Reshaping a minibinder against profilin

The surface of profilin covered by this binder has two adjoining parts. One is the C-terminal helix and the short tail that follows it. The other is a patch of strands and loops near the N-terminus, where small nonpolar side chains lie beside a tryptophan.

The target sequence: MADGTCQDAAIVGYKDTPSIWAAVPGKAFANITPAEVGVLVGKDRASLCVNGLTIGGQKCSVIRDTLLQEGEFSMDLRTKSTGGAPTFNVTVAMTAKTLVLLMGKEGIHGGVINKKCYEMANHLRRSQY

The starting design, a 63-residue minibinder: QSSSEAFEFLQKFAKPKHKKAQKLEKELKSGNLSEEERKKIKKKLKKIKKKIFQIFIYYLINN

Predicted complex (target, then binder):
């Protein structure tokens, strides 16, 4: 079995009518909604940092938000849990046409998730997405 | 920017498919296509994007 660090991933178009270009079947990111995409790319960043957000219904808190910042275009989040369930690190990276979303497995450091997400976003940028 | 050998291979595999998709998108913008021709091109684009992006998802989960 491959030694993967991530449990969920998606690539989503956010221009015009948001749409899922690809996602892991049966996981939270496959259920992302246009409204959730709109919140992710919305201009009101302070509200996100205070209130958190959802992705496919999965509640997340914002750890670091540079999604709309030139030179960064990434956002780190952590899933919220109730009842002592584990939490996971999430990164969202933005390209001209897409959001790349990545969720780590339990215990995987956020820096690992950020690097993988950033590298995929760079590939998409070089390919004109 | 550094990447693993697996990711570099994936990038090389995907490059010609991205170029084909870009060509098809340009054809759709030409304005001189019948409805049948537009349908064909949109169908080709959907297949190419599905193949590429699903393989990227597989890479992200397994590497």
């Amino acid at each position: 079995m491959a030694d993967g660090t991530c449990q969920d991933a998606a690539i989503v178009g956010y221009k015009d009518t948001p749409s899922i270009w690809a996602a892991v079947p049966g996981k939270a990111f496959a259920n992302i909604t246009p409204a959730e995409v709109g919140v992710l790319v919305g201009k009101d960043r302070a509200s996100l940092c205070v209130n958190g957000l959802t992705i496919g219904g999965q509640k997340c808190s914002v750890i670091r938000d540079t999604l709309l910042q030139e030179g960064e275009f990434s956002m780190d989040l952590r899933t919220k849990s109730t009842g002592g369930a584990p939490t996971f690190n999430v990164t969202v990276a933005m390209t001209a046409k897409t959001l790349v979303l990545l969720m780590g497995k339990e215990g995987i450091h956020g820096g690992v998730i950020n690097k993988k997400c950033y590298e995929m976003a760079n590939h998409l940028r070089r390919s004109q997405y | 920017q550094s990447s693993s050998e697996a990711f570099e291979f994936l990038q090389k595999f995907a490059k010609p498919k991205h170029k084909k998709a870009q060509k098809l998108e340009k054809e759709l913008k030409s304005g001189n296509l019948s409805e049948e021709e537009r349908k064909k091109i949109k169908k080709k684009l959907k297949k190419i994007k599905k193949k590429i992006f699903q393989i990227f998802i597989y890479y992200l989960i397994n590497n």

The binder has two helices. The first runs along profilin's C-terminal helix and tail, while the second spans that region and the strand patch. All structures and binding outcomes here are predicted by computer, not measured. Each mutant is made from, and compared with, the working design, meaning the best sequence so far.

What happens with Phe7Arg? Phe7, on the binder's first helix, rests against Glu119, Met120 and His123 of the target helix.

Result: The modelled interaction is about the same, and Phe7 stays. The arginine finds no steady partner, while binder Leu10 picks up a contact with target His123. At this stage the interface seems able to absorb the loss of the ring.

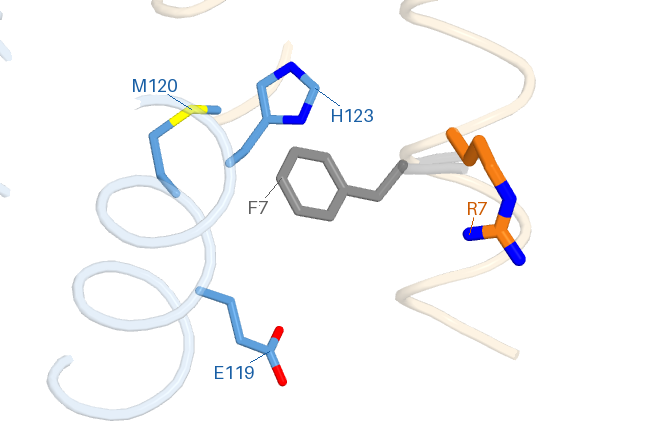
Phe7Arg, with the old side chain in gray, the new one in orange, and target Glu119, Met120 and His123 in blue. These views use one predicted model apiece and draw its polar contacts as dashes; the text goes by what most predictions agree on, which may be fewer bonds.

How does Ser3Arg/Ile57Asn/Ile61Ala fare? Binder Ser3 has no steady target contact. On the second helix, Ile57 covers target Ala9, Ala10, Ile11, Ala22, Ala23 and Val24, and Ile61 meets target Cys6, Gln7, Asp8 and Val24.

Result: The modelled interaction gets far weaker, and the mutant is dropped. The binder can no longer be placed reliably on profilin. A polar amide at 57 and a shorter side chain at 61 plausibly strip away nonpolar packing, though no single substitution can be blamed.

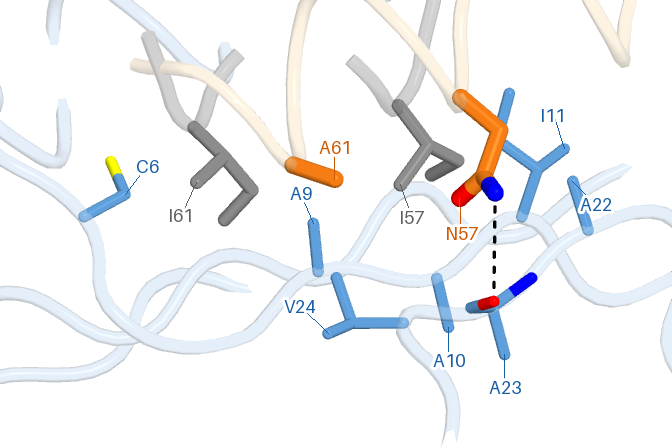
Ile57Asn and Ile61Ala with target Cys6, Ala9 to Ile11, and Ala22 to Val24.

What about Gln1Asn/Ile57Phe? Gln1, at the binder's tip, has no lasting partner on profilin, while Ile57 sits on the alanine-rich strand patch.

Result: Again the modelled interaction is far weaker, with no dependable binding arrangement, so Gln1 and Ile57 remain. Phenylalanine is nonpolar but larger and flatter than isoleucine. The patch probably selects for shape as well as greasiness, although neither change at 57 is tested alone.

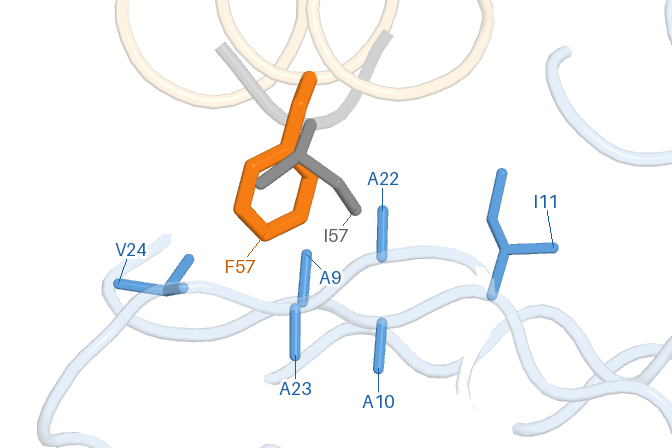
Ile57Phe with target Ala9 to Ile11 and Ala22 to Val24.

What does Lys49Arg/Phe56Tyr/Ile61Met do on the second helix? Lys49 grazes target Trp21 and Tyr129, Phe56 lies against target Ile11, Met120, His123 and Leu124, and Ile61 touches target Cys6 to Asp8 and Val24.

Result: The modelled interaction gets stronger, and this becomes the working design. Arg49 settles against target Trp21. Tyr56 loses target Ile11 but adds a hydrogen bond to His123, and Met61 keeps the isoleucine's partners. Binder Gln11 also gains a hydrogen bond to target Ser127. Arginine's flat, charged end suits an aromatic ring, and tyrosine's hydroxyl suits a histidine, so either may contribute.

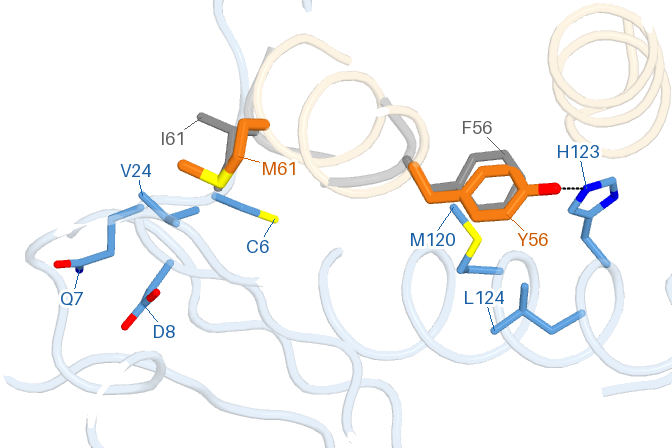
Ile61Met and Phe56Tyr with target Cys6 to Asp8, Val24, Met120, His123 and Leu124.

Does Ala21Val make a difference? Ala21, on the binder's first helix, only brushes Tyr129 at the end of the target.

Result: There is little change in the modelled interaction, and alanine is retained. Valine does reach the tyrosine ring, but that added packing apparently counts for little.

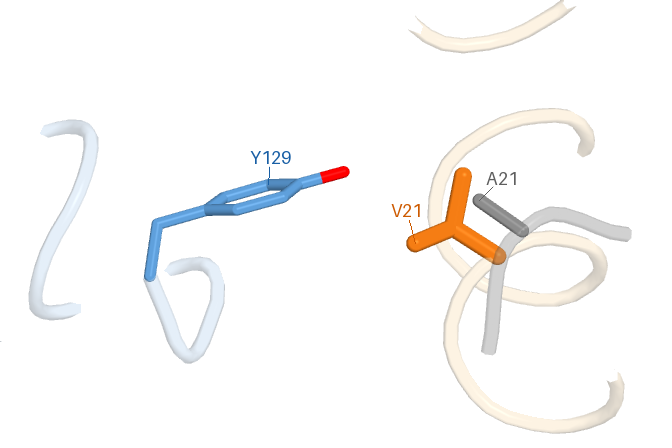
Ala21Val with target Tyr129.

What comes of Gln11Lys/His18Tyr on the first helix? Gln11 touches target His123 and hydrogen bonds to Ser127, while His18 both leans on target Tyr129 and hydrogen bonds to it.

Result: The pair strengthens the modelled interaction and joins the working design. Lys11 stays against target His123, and Tyr18 lies on target Ser127 and Tyr129. Both hydrogen bonds are absent from this structure. Broader packing by the larger ring may outweigh their loss, but the two substitutions cannot be judged separately.

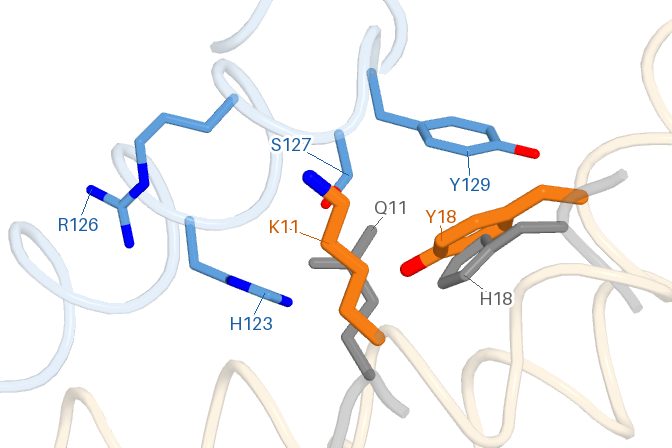
Gln11Lys and His18Tyr with target His123, Arg126, Ser127 and Tyr129.

How does the second helix take Gln54Met? Gln54 touches target Ala22 and hydrogen bonds to the backbone of target Ala23.

Result: The modelled interaction holds roughly level, and Gln54 stays. Methionine keeps the contact with target Ala22 but lacks the amide that makes the hydrogen bond, a loss this version of the binder seems to tolerate.

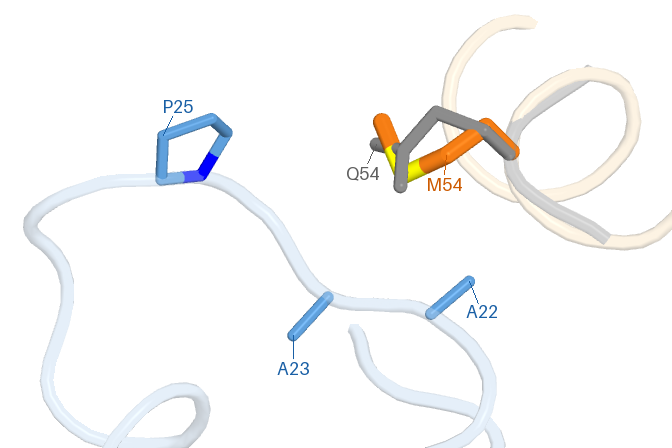
Gln54Met with target Ala22, Ala23 and Pro25.

What follows from Arg49Ala? This trims the second-helix arginine that rests on target Trp21 to a methyl group.

Result: The modelled interaction weakens, so Arg49 is kept. Alanine still touches target Trp21 and also meets Tyr129, but binder Glu25 loses a salt bridge with target Lys97, and Ile57 loses contact with target Ala23. A methyl probably cannot replace the attraction between a positive charge and a tryptophan ring.

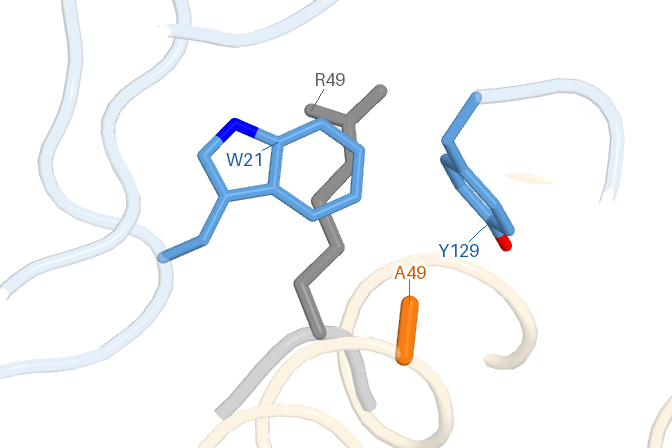
Arg49Ala with target Trp21 and Tyr129.

And Gln22Phe? This first-helix glutamine touches the target's tail in the starting design, but has no steady contact in the working design.

Result: A stronger modelled interaction carries Phe22 into the working design. Its ring lies against target Gln128 and Tyr129, while binder Tyr56 gives up contact with target Leu124. As the only substitution, Phe22 earns the credit, most likely by covering the tail with a broad, rigid surface.

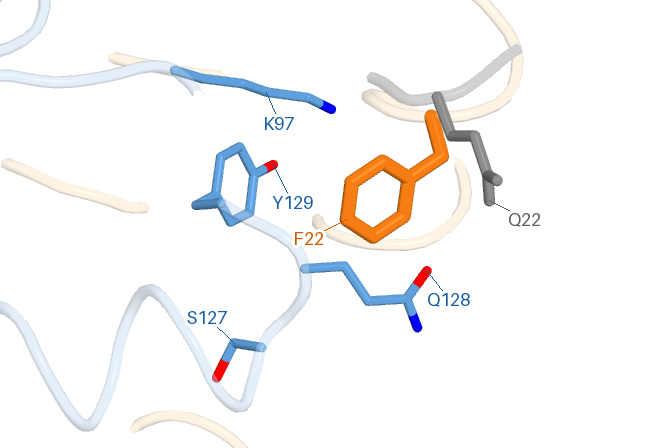
Gln22Phe with target Lys97, Ser127, Gln128 and Tyr129.

How does Gln54Met behave with Phe22 in place? Binder Gln54 still touches target Ala22 and bonds to the backbone of Ala23.

Result: This time the modelled interaction gets weaker, and glutamine remains. Methionine again keeps only the packing. On the other helix, binder Ser4 and Lys11 lose the hydrogen bonds they now make to target Arg126 and Ser127, respectively. The glutamine may help hold this version in position, though the local contacts do not explain why the cost appears only now.

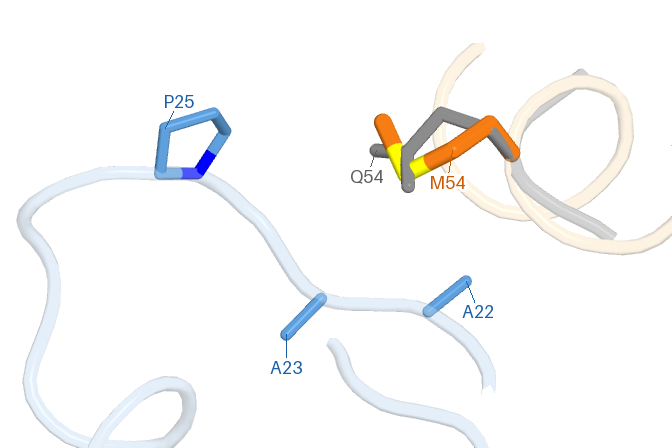
Gln54Met beside target Ala22, Ala23 and Pro25.

What does Phe7Arg do in the current working design? The binder's ring still lies on target Glu119, Met120 and His123.

Result: The modelled interaction is now weaker, and the mutant is set aside. Arg7 loses the ring's packing and sits near target Arg126, another positive charge. Hydrogen bonds from binder Ser3, Ser4 and Lys11 disappear too. This close approach of like charges is not seen in the earlier Phe7Arg mutant, so repulsion may account for the difference.

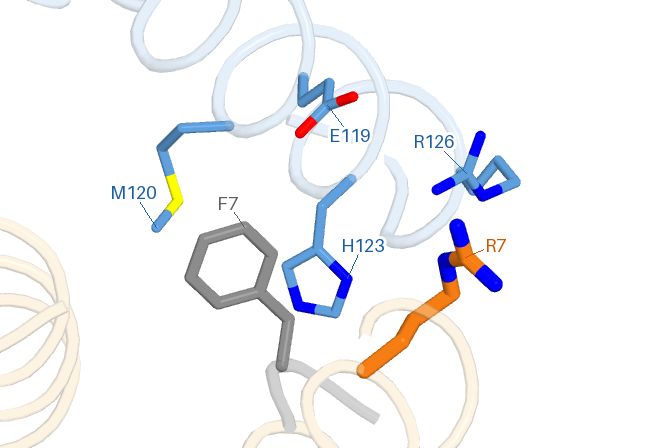
Phe7Arg with target Glu119, Met120, His123 and Arg126.

What if the two are combined as Phe7Arg/Gln54Met? Phe7 lies on the target helix, and Gln54 meets target Ala22 and Ala23.

Result: Together they weaken the modelled interaction, and neither is adopted. Arg7 again approaches target Arg126, and Met54 touches target Ala22 without the neighboring hydrogen bond. This agrees with what each does alone in this design.

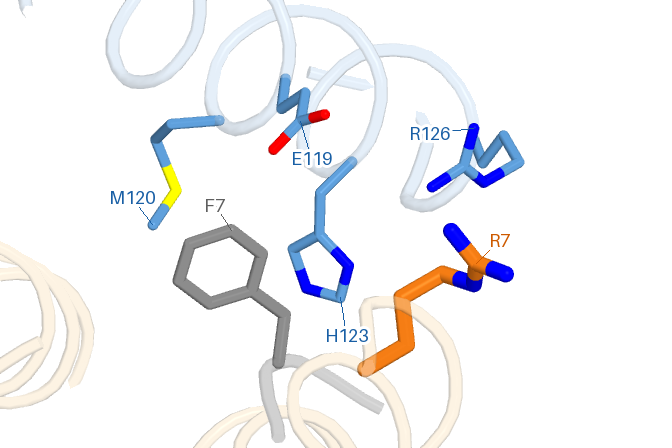
Phe7Arg in the double mutant, with target Glu119, Met120, His123 and Arg126.

How about Phe7Arg/Lys12Glu? Along with replacing the ring on the target helix, this reverses the charge of first-helix Lys12, which has no steady target contact.

Result: The modelled interaction comes out weaker, so the working design stands. Here Arg7 forms a salt bridge with target Glu119, and meets His123 through packing and a backbone hydrogen bond, while Glu12 finds no partner. Arg7 is still near target Arg126, however, and the hydrogen bonds of binder Ser3, Ser4 and Lys11 are lost. The salt bridge apparently cannot make up for that.

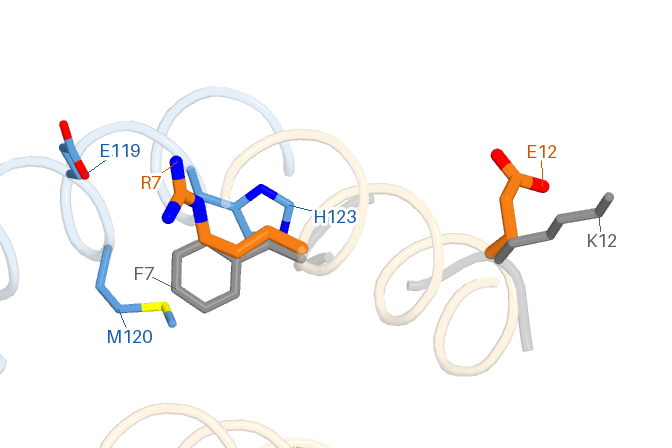
Phe7Arg and Lys12Glu with target Glu119, Met120 and His123.

What is the effect of Ser3Pro? Ser3, at the start of the binder's first helix, hydrogen bonds to target Glu119.

Result: The modelled interaction hardly moves, and serine stays. Proline touches the same glutamate without the bond. It is often tolerated in a helix's first turn, which may explain the even trade.

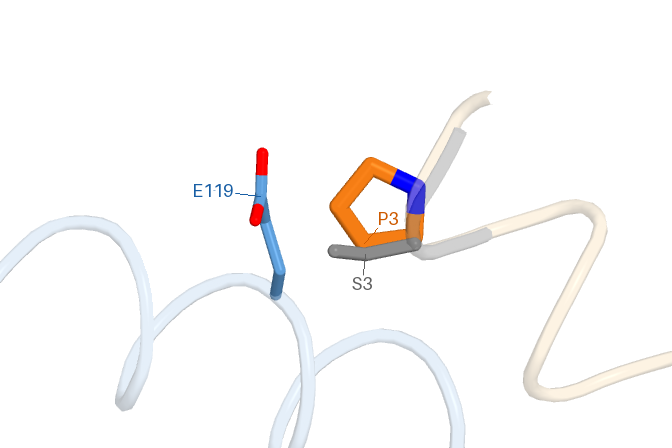
Ser3Pro with target Glu119.

Where does Lys44Glu/Lys50His lead? On the binder's second helix, Lys44 has no lasting target contact and Lys50 just skims target Trp21.

Result: The modelled interaction becomes weaker, and both lysines are kept. Glu44 has no partner, and His50 only grazes target Trp21 and Ala22. Binder Gln54 loses its hold on target Ala22 and Ala23, and Lys11 its bond to target Ser127. A shift along the strand patch or the reduced positive charge could be responsible.

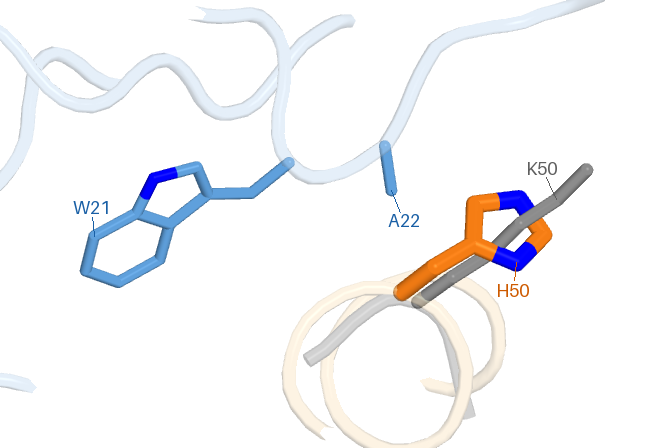
Lys50His with target Trp21 and Ala22.

Does Lys15Arg change anything? Lys15 is on the binder's first helix, without steady contact to profilin.

Result: The modelled interaction is essentially unchanged, and lysine stays. Arginine keeps the charge and likewise finds no partner, which probably leaves the interface much as it is.

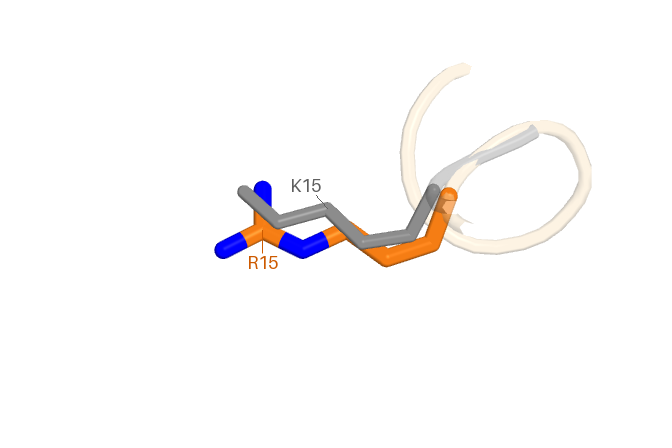
Lys15Arg, with no target residue near enough to show.

What does Phe7Arg/Lys44Glu bring? Binder Phe7 covers target Glu119, Met120 and His123, whereas Lys44 makes no regular contact.

Result: The modelled interaction weakens, and the pair is discarded. Arg7 touches target His123 but is once more close to Arg126, and binder Ser3 and Ser4 lose their hydrogen bonds. Glu44 remains unengaged. The arginine is the likelier cause, given its effect alone in this design.

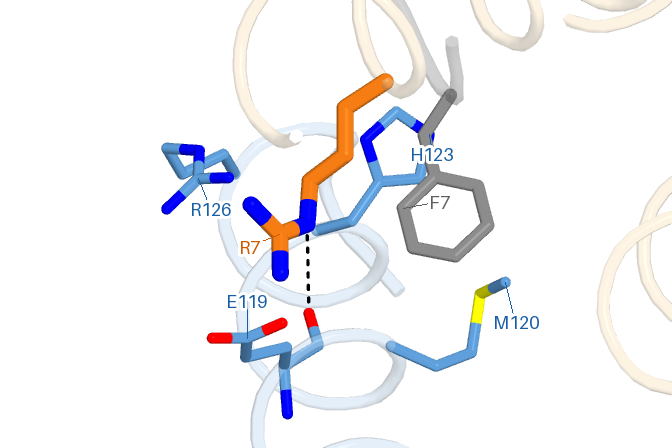
Phe7Arg beside target Glu119, Met120, His123 and Arg126.

How does Ile55Ala turn out? Ile55, on the binder's second helix, has no steady contact with the target.

Result: The substitution weakens the modelled interaction, so Ile55 remains. Alanine makes no contact either, yet binder Ser3 and Ser4 lose their hydrogen bonds and Lys11 slips off target His123. Direct contacts do not explain this, but the isoleucine may help brace the binder's helices.

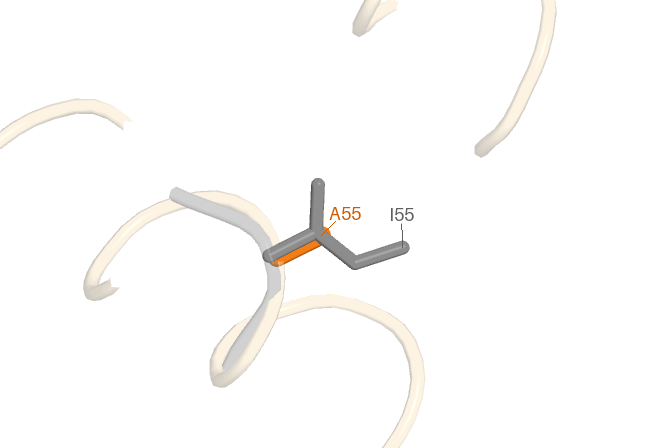
Ile55Ala, with no target residue near enough to show.

What does Arg49Ala do now that Phe22 is present? Binder Arg49 still rests on target Trp21.

Result: The modelled interaction gets far weaker, and arginine stays. Ala49 touches target Trp21 and Tyr129, and binder Lys46 and Lys50 also reach the tryptophan, but Ser4 and Lys11 lose their bonds to target Arg126 and Ser127. The binder may shift to fill the space left by the arginine, gaining local contacts that are a poor replacement.

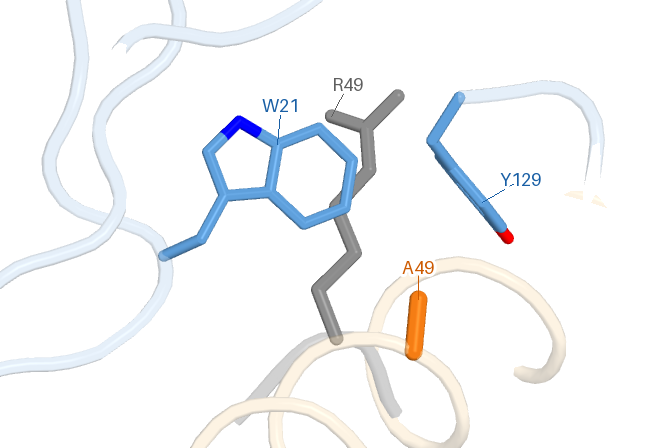
Arg49Ala beside target Trp21 and Tyr129.

The best design overall carries Gln11Lys/His18Tyr/Gln22Phe/Lys49Arg/Phe56Tyr/Ile61Met. Its modelled interaction is far stronger than that of the starting design, and its interface is predicted with confidence.

Its sequence: QSSSEAFEFLKKFAKPKYKKAFKLEKELKSGNLSEEERKKIKKKLKKIRKKIFQIYIYYLMNN

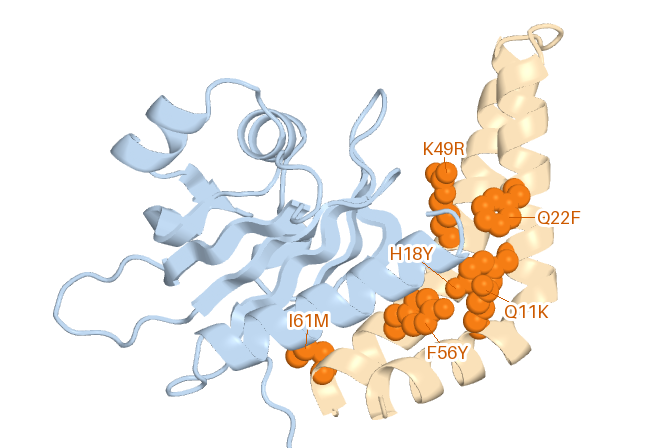
The final complex, with profilin in pale blue, the binder in pale orange, and side chains that differ from the start as orange spheres.

So what does profilin want from a binder? Along the binder's second helix, the predictions favor a nonpolar face of Phe53, Ile57, Leu60 and Met61, with isoleucine at 57 fitting the alanine-rich strands. Around that face they favor arginine at 49 against target Trp21 and glutamine at 54 bonding to the target's backbone. Tyrosine at 56, adopted as part of a group, offers both a ring and a hydrogen bond to target His123.

On the first helix, the predictions favor aromatic side chains: Phe7 on the target helix, and Tyr18 and Phe22 on the tail around target Tyr129, with the clearest gain from Phe22. Polar contacts border them, including binder Lys11 with target Ser127, and binder Glu8 and Glu25 with target Arg126 and Lys97.

The predictions argue against alanine at binder positions 49 or 55, a positive charge at 7 close to target Arg126, and probably a polar or bulky residue at 57. They also favor retesting as a design changes, since Phe7Arg and Gln54Met are both neutral in earlier versions and weaken the modelled interaction in the final one.